The target is a TNase-like domain-containing protein from Bacillaceae.

Target sequence, possibly one domain of the protein: MQPYFYNAECIGVTDGDTCTVKIDVGFGFSTIQKLRFLGVNTPERHVEGYEEATQFTEDKILNKEIIINTHKKDAFGRWLADIYYKEDDAYRSLNEDLLTNELAVVYK

Starting minibinder: QEEEEEEEEFEAAAYGMPKEEMARMLRKLLRFAKEGDERAIRGLHLFGLGPDEEEVEAFIARILQ

Nothing here was measured: every structure and every effect on binding is a model's prediction.

## Design 1: D37N and I63V

What is your verdict on D37N with I63V: a help, a hindrance, or neither for binding?

Prediction: A help. Binder loop residue 37 only brushes target F27 before and after, and residue 63, in helix 4, has no lasting target contact. Elsewhere, binder R39 gains a salt bridge to target D24. Removing a nearby negative charge may free R39 to pair, but neither change is tested alone. Both are carried forward.

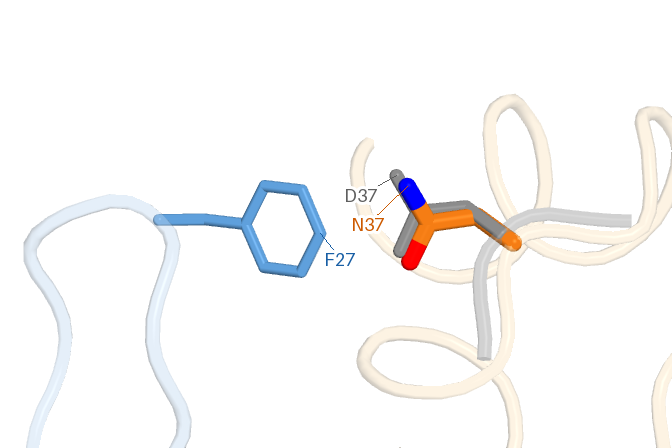
D37N near target F27, with the old side chain gray, the new one orange and target residues blue. Here and below, any dashes link polar atoms that lie close in one sampled model; some don't hold up in repeat predictions, and the text doesn't count them.

## Design 2: F47T

Should you expect F47T to leave binding intact, or alter it?

Prediction: Alter it, much for the worse. F47, in binder helix 3, rests against target T31; with threonine, no reliable bound arrangement emerges. A small polar side chain probably cannot replace the ring's snug fit.

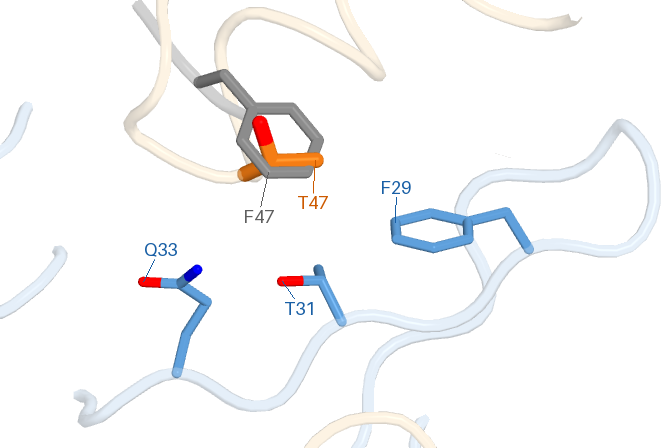
F47T with target F29, T31 and Q33.

## Design 3: A14L and N37W

Would a variant with A14L and N37W outcompete the best design so far?

Prediction: No, it would plausibly lose badly. Binder loop residues A14 and N37 graze target I32 and F27, respectively. With both enlarged, the binder cannot be placed with confidence. Crowding could arise at either site.

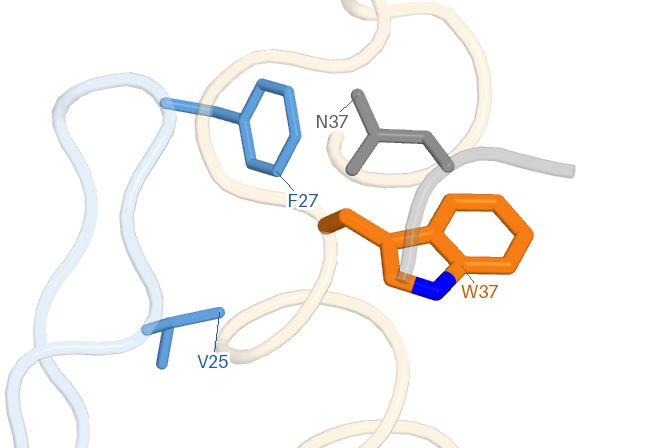
N37W near target V25 and F27, with the variant laid onto the earlier design's pose.

## Design 4: A14L

With A14L alone, would the binder lose its grip?

Prediction: Yes, its grip would loosen greatly. The bound arrangement is again uncertain, so A14L is enough to do the damage, and the effect of N37W remains unknown. Alanine's light touch on target I32 apparently does not mean there is room for leucine.

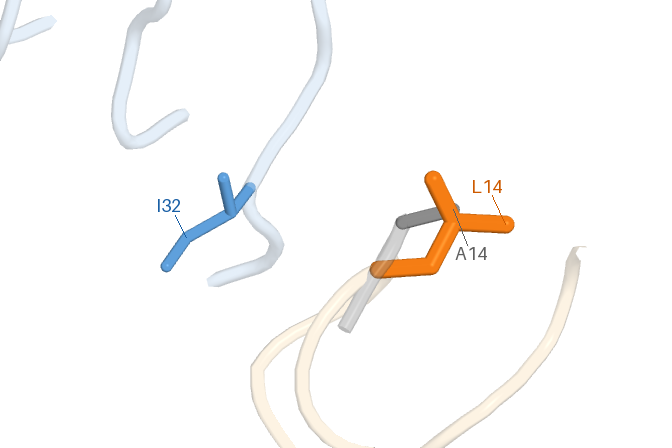
A14L beside target I32.

## Design 5: R42T

Does R42T help binding, hinder it, or neither?

Prediction: Neither, really. In binder helix 3, threonine lies against target Y4 and Y6 as arginine does, and keeps the backbone hydrogen bond to Y6. Arginine's length and charge seem dispensable, but the change is not adopted.

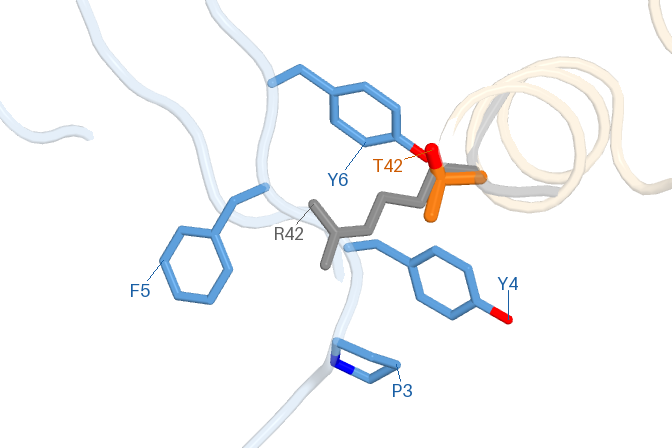
R42T with target P3, Y4, F5 and Y6.

## Design 6: Y15S and F32A

Will Y15S with F32A preserve binding, or shift it?

Prediction: Shift it, sharply for the worse. Binder loop residue Y15 makes backbone hydrogen bonds to target T31 and I32 and leans on Q33, while F32, in binder helix 2, meets target F27. Without both rings, no convincing complex forms. Lost packing is a likely cause, though the blame cannot be divided.

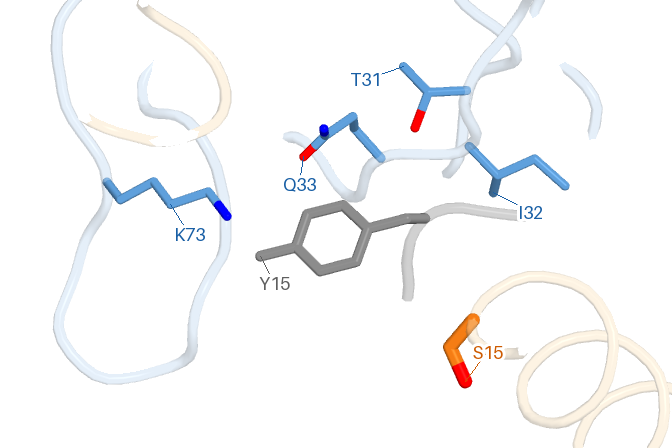
Y15S with target T31, I32, Q33 and K73, with the variant laid onto the earlier design's pose.

## Design 7: K28Y

Would the K28Y variant beat the best design so far to the target?

Prediction: No, it would plausibly lose. Tyrosine in binder helix 2 touches target F27, as lysine does. Binder L46 gains contact with target V25, but binder E21 and F32 lose theirs with target F29 and F27, respectively. The rigid ring may disturb neighbors that a flexible lysine accommodates.

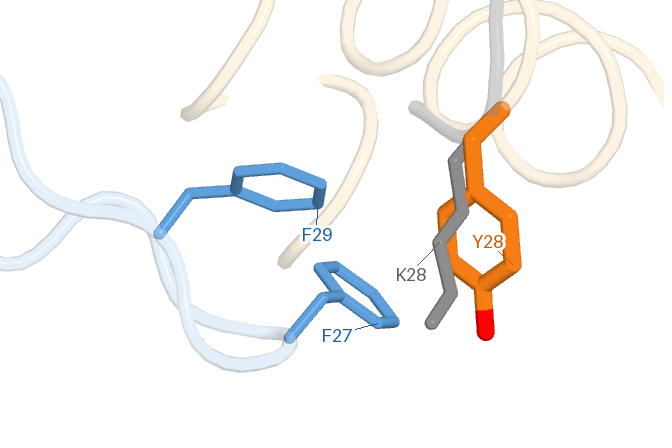
K28Y with target F27 and F29.

## Design 8: G48E

Would G48E weaken the binder's hold?

Prediction: No, its hold would tighten greatly. Glycine, in the binder loop after helix 3, scarcely reaches target W79, whereas glutamate lies against both W79 and K73. It probably fills unused space, and its negative charge may suit the lysine, although no salt bridge appears. The gain comes despite losing binder R39's salt bridge to target D24 and binder L46's backbone hydrogen bond to W79. G48E is carried forward.

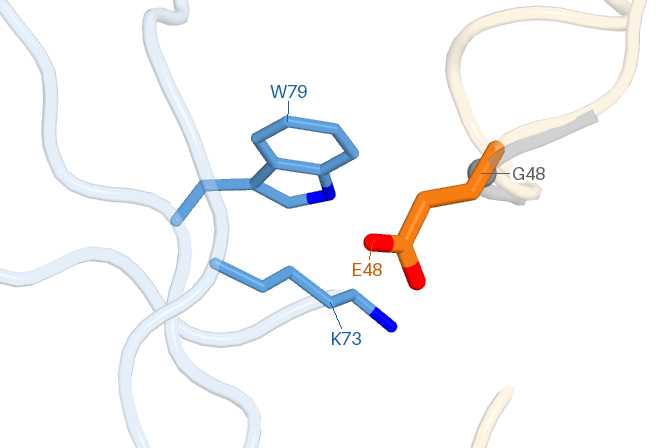
G48E with target K73 and W79.

## Design 9: F32Y and F47W

How would you judge F32Y with F47W: help, hindrance, or neither?

Prediction: A major hindrance. The new rings still meet target F27 and T31, respectively. However, binder Y15 loses its packing on target Q33, its backbone bond to target I32 passes to binder G16, and binder L46 loses its backbone bond to Q33. Binder R39 regains target D24, which does not compensate. The larger rings may displace the binder's loop, but neither change is isolated.

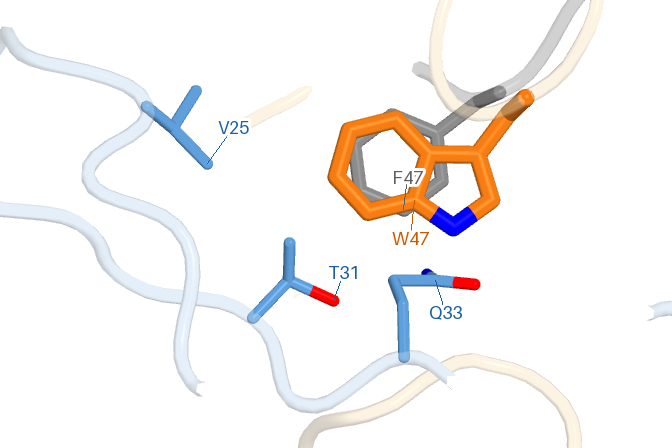
F47W with target V25, T31 and Q33.

## Design 10: R42F

Should you expect binding to stay the same with R42F?

Prediction: No, it becomes much worse. Phenylalanine keeps the packing against target Y4 and Y6 and the backbone bond to Y6, so the contacts do not explain the drop. Since arginine and threonine both work, this helix position may dislike a broad, rigid ring.

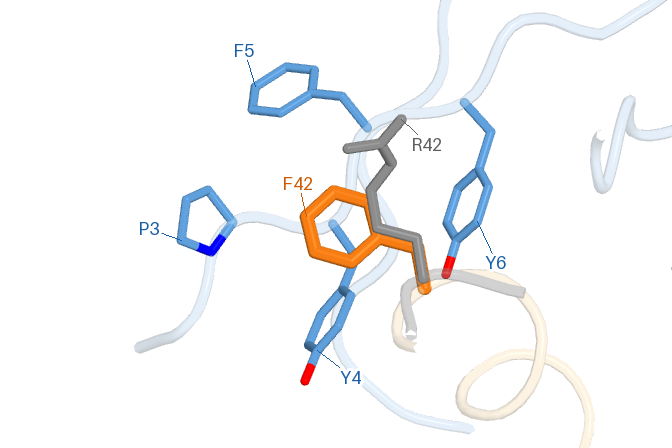
R42F with target P3, Y4, F5 and Y6.

## Design 11: E9H

Would the E9H variant outcompete the best design so far?

Prediction: Yes, plausibly it would. Neither side chain at this binder loop position steadily touches the target, though binder R39's salt bridge to target D24 returns. Any benefit is presumably indirect, perhaps from thinning a dense run of negative charge. E9H is carried forward.

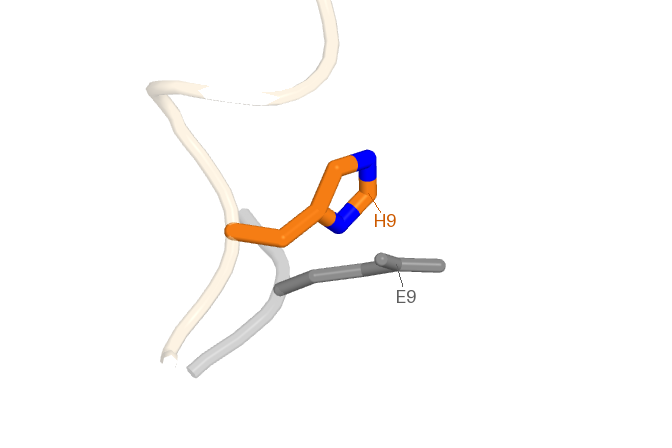
E9H, with no target residue close enough to draw.

## Design 12: G50S

If G50S were made, would the binder's grip slacken?

Prediction: No, it stays about the same. This binder loop position has no persistent target contact as glycine or serine. Binder L46 picks up target V25 without evident benefit, and G50 stays.

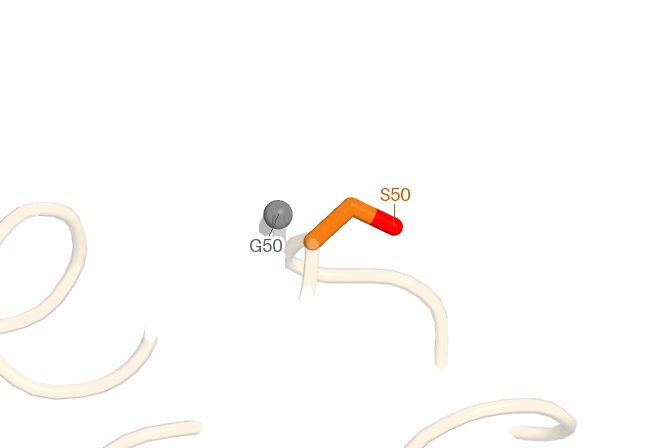
G50S, with no target residue near enough to show.

## Design 13: Q1N

Is Q1N a help, a hindrance, or neither?

Prediction: Neither, really. Shortening the amide side chain at the binder's tip affects no lasting target contact. Q1 stays.

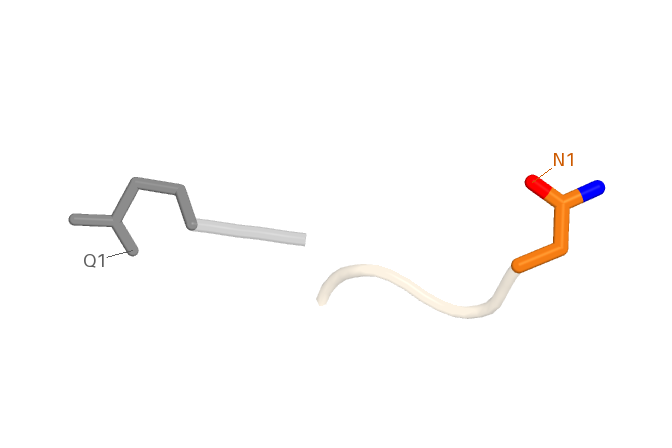
Q1N, with the old binder laid onto the new pose and no target residue in range.

## Design 14: E5D

Does E5D leave binding intact, or alter it?

Prediction: It leaves it about intact. Both acids in binder helix 1 lack steady target contact. Binder Y15 loses a hydrogen bond to target K73, suggesting that this bond matters little. E5 stays.

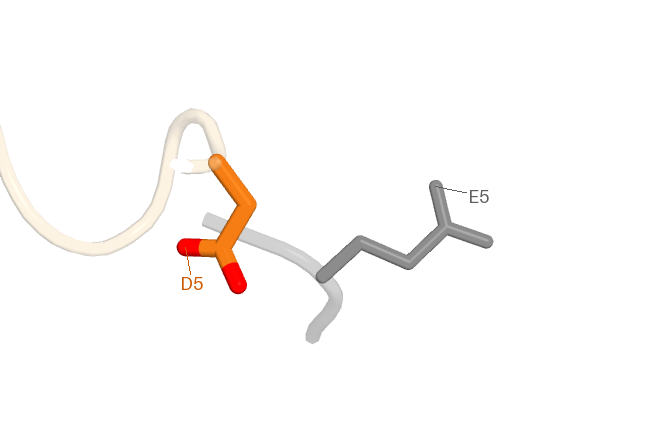
E5D, with the old binder laid onto the new pose and no target residue nearby.

## Design 15: G16Y

Could the G16Y variant win against the best design so far?

Prediction: No, it would plausibly lose by a wide margin. Like glycine, tyrosine in this binder loop only skims target I32, but the binder shifts position. Its Y15 gives up backbone bonds to target T31 and I32 and packing on Q33. New packing, of Y15 on I32 and binder K28 on target F29, does not make up for this. Glycine's small size or flexibility probably lets the loop align with the target strand.

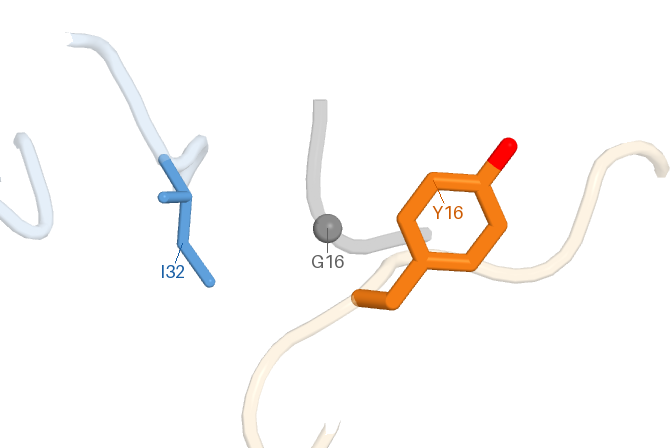
G16Y beside target I32.

## Design 16: L29D

Would the binder lose its hold with L29D?

Prediction: Yes, its hold would loosen severely. L29, in binder helix 2, nestles against target V25 and F27; aspartate yields no dependable complex. Burying a charge against these oily side chains is probably costly.

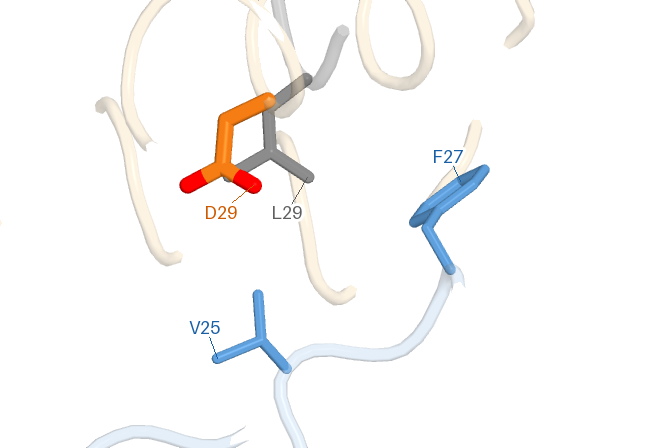
L29D with target V25 and F27, with the variant laid onto the earlier design's pose.

## Design 17: F10S

What is your call on F10S: help, hindrance, or neither?

Prediction: Neither, really. Neither side chain in this binder loop stays in touch with the target, which may be why this ring is expendable. Binder L46 adds contact with target V25, again without clear gain. F10 stays.

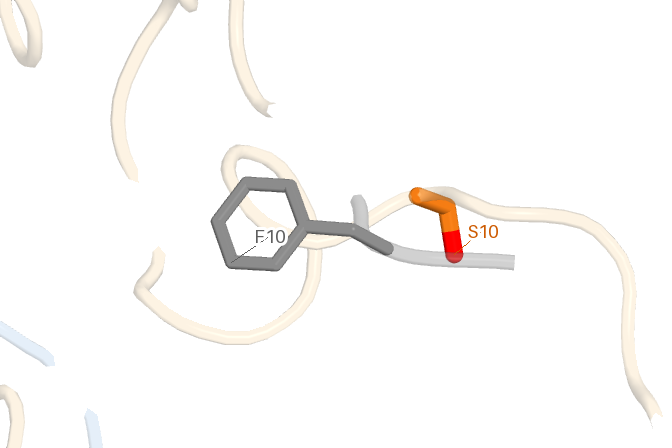
F10S, with the old binder laid onto the new pose and no target residue close by.

## Design 18: F47V

Should you expect F47V to preserve binding, or alter it?

Prediction: Alter it, much for the worse. Replacing the binder ring that rests on target T31 with valine leaves no trustworthy bound arrangement. Valine is nonpolar yet fares as poorly as threonine, suggesting that size and shape matter here beyond oiliness.

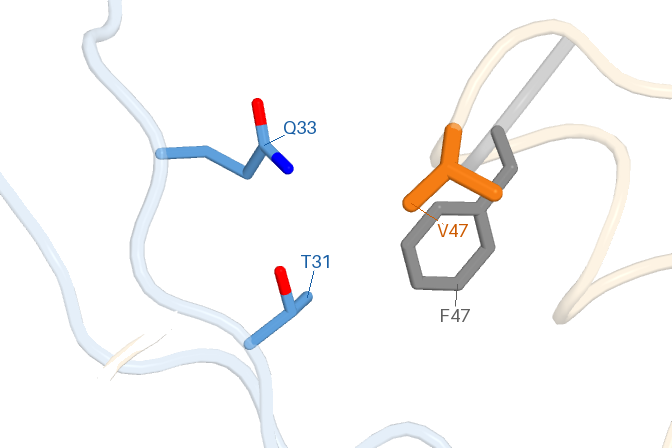
F47V with target T31 and Q33.

## What this target wants

The best design overall is design 11, which combines E9H, D37N, G48E and I63V. It is predicted to bind far better than the start, with a confidently modelled interface.

Final sequence: QEEEEEEEHFEAAAYGMPKEEMARMLRKLLRFAKEGNERAIRGLHLFELGPDEEEVEAFIARVLQ

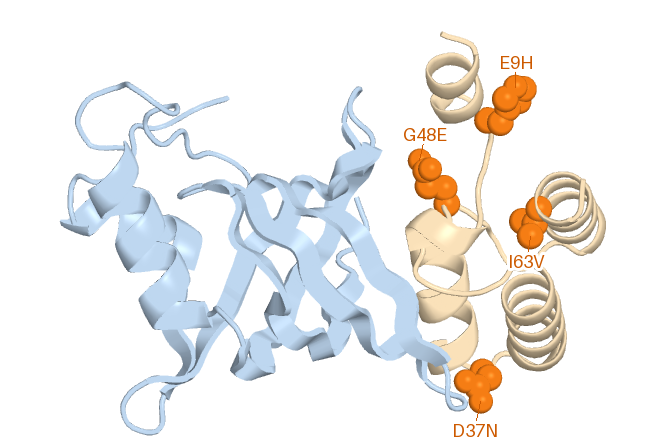
The whole final complex, with the target pale blue, the binder pale orange and side chains that differ from the start as orange spheres.

The predictions favor nonpolar packing around target V25, F27 and F29, supplied by binder M25, L29, F32 and A40 with the flexible K28. Along target T31 to Q33, they favor binder Y15 with its backbone bonds, a small residue at 14, glycine at 16 and phenylalanine at 47.

Binder residues 42, 45 and 46 cover target Y4, Y6, I23 and W79, with arginine or threonine acceptable at 42. Glutamate at binder 48, reaching target K73 and W79, gives the largest predicted gain. Binder R39's salt bridge to target D24 appears in both better and worse designs, so it is a poor guide alone.

The predictions disfavor a negative charge at binder 29, bulk at 14 or 16, rings at 28 or 42, and small side chains at 47. Binder positions 1, 5, 10 and 50, which lack steady target contact, tolerate the changes tried.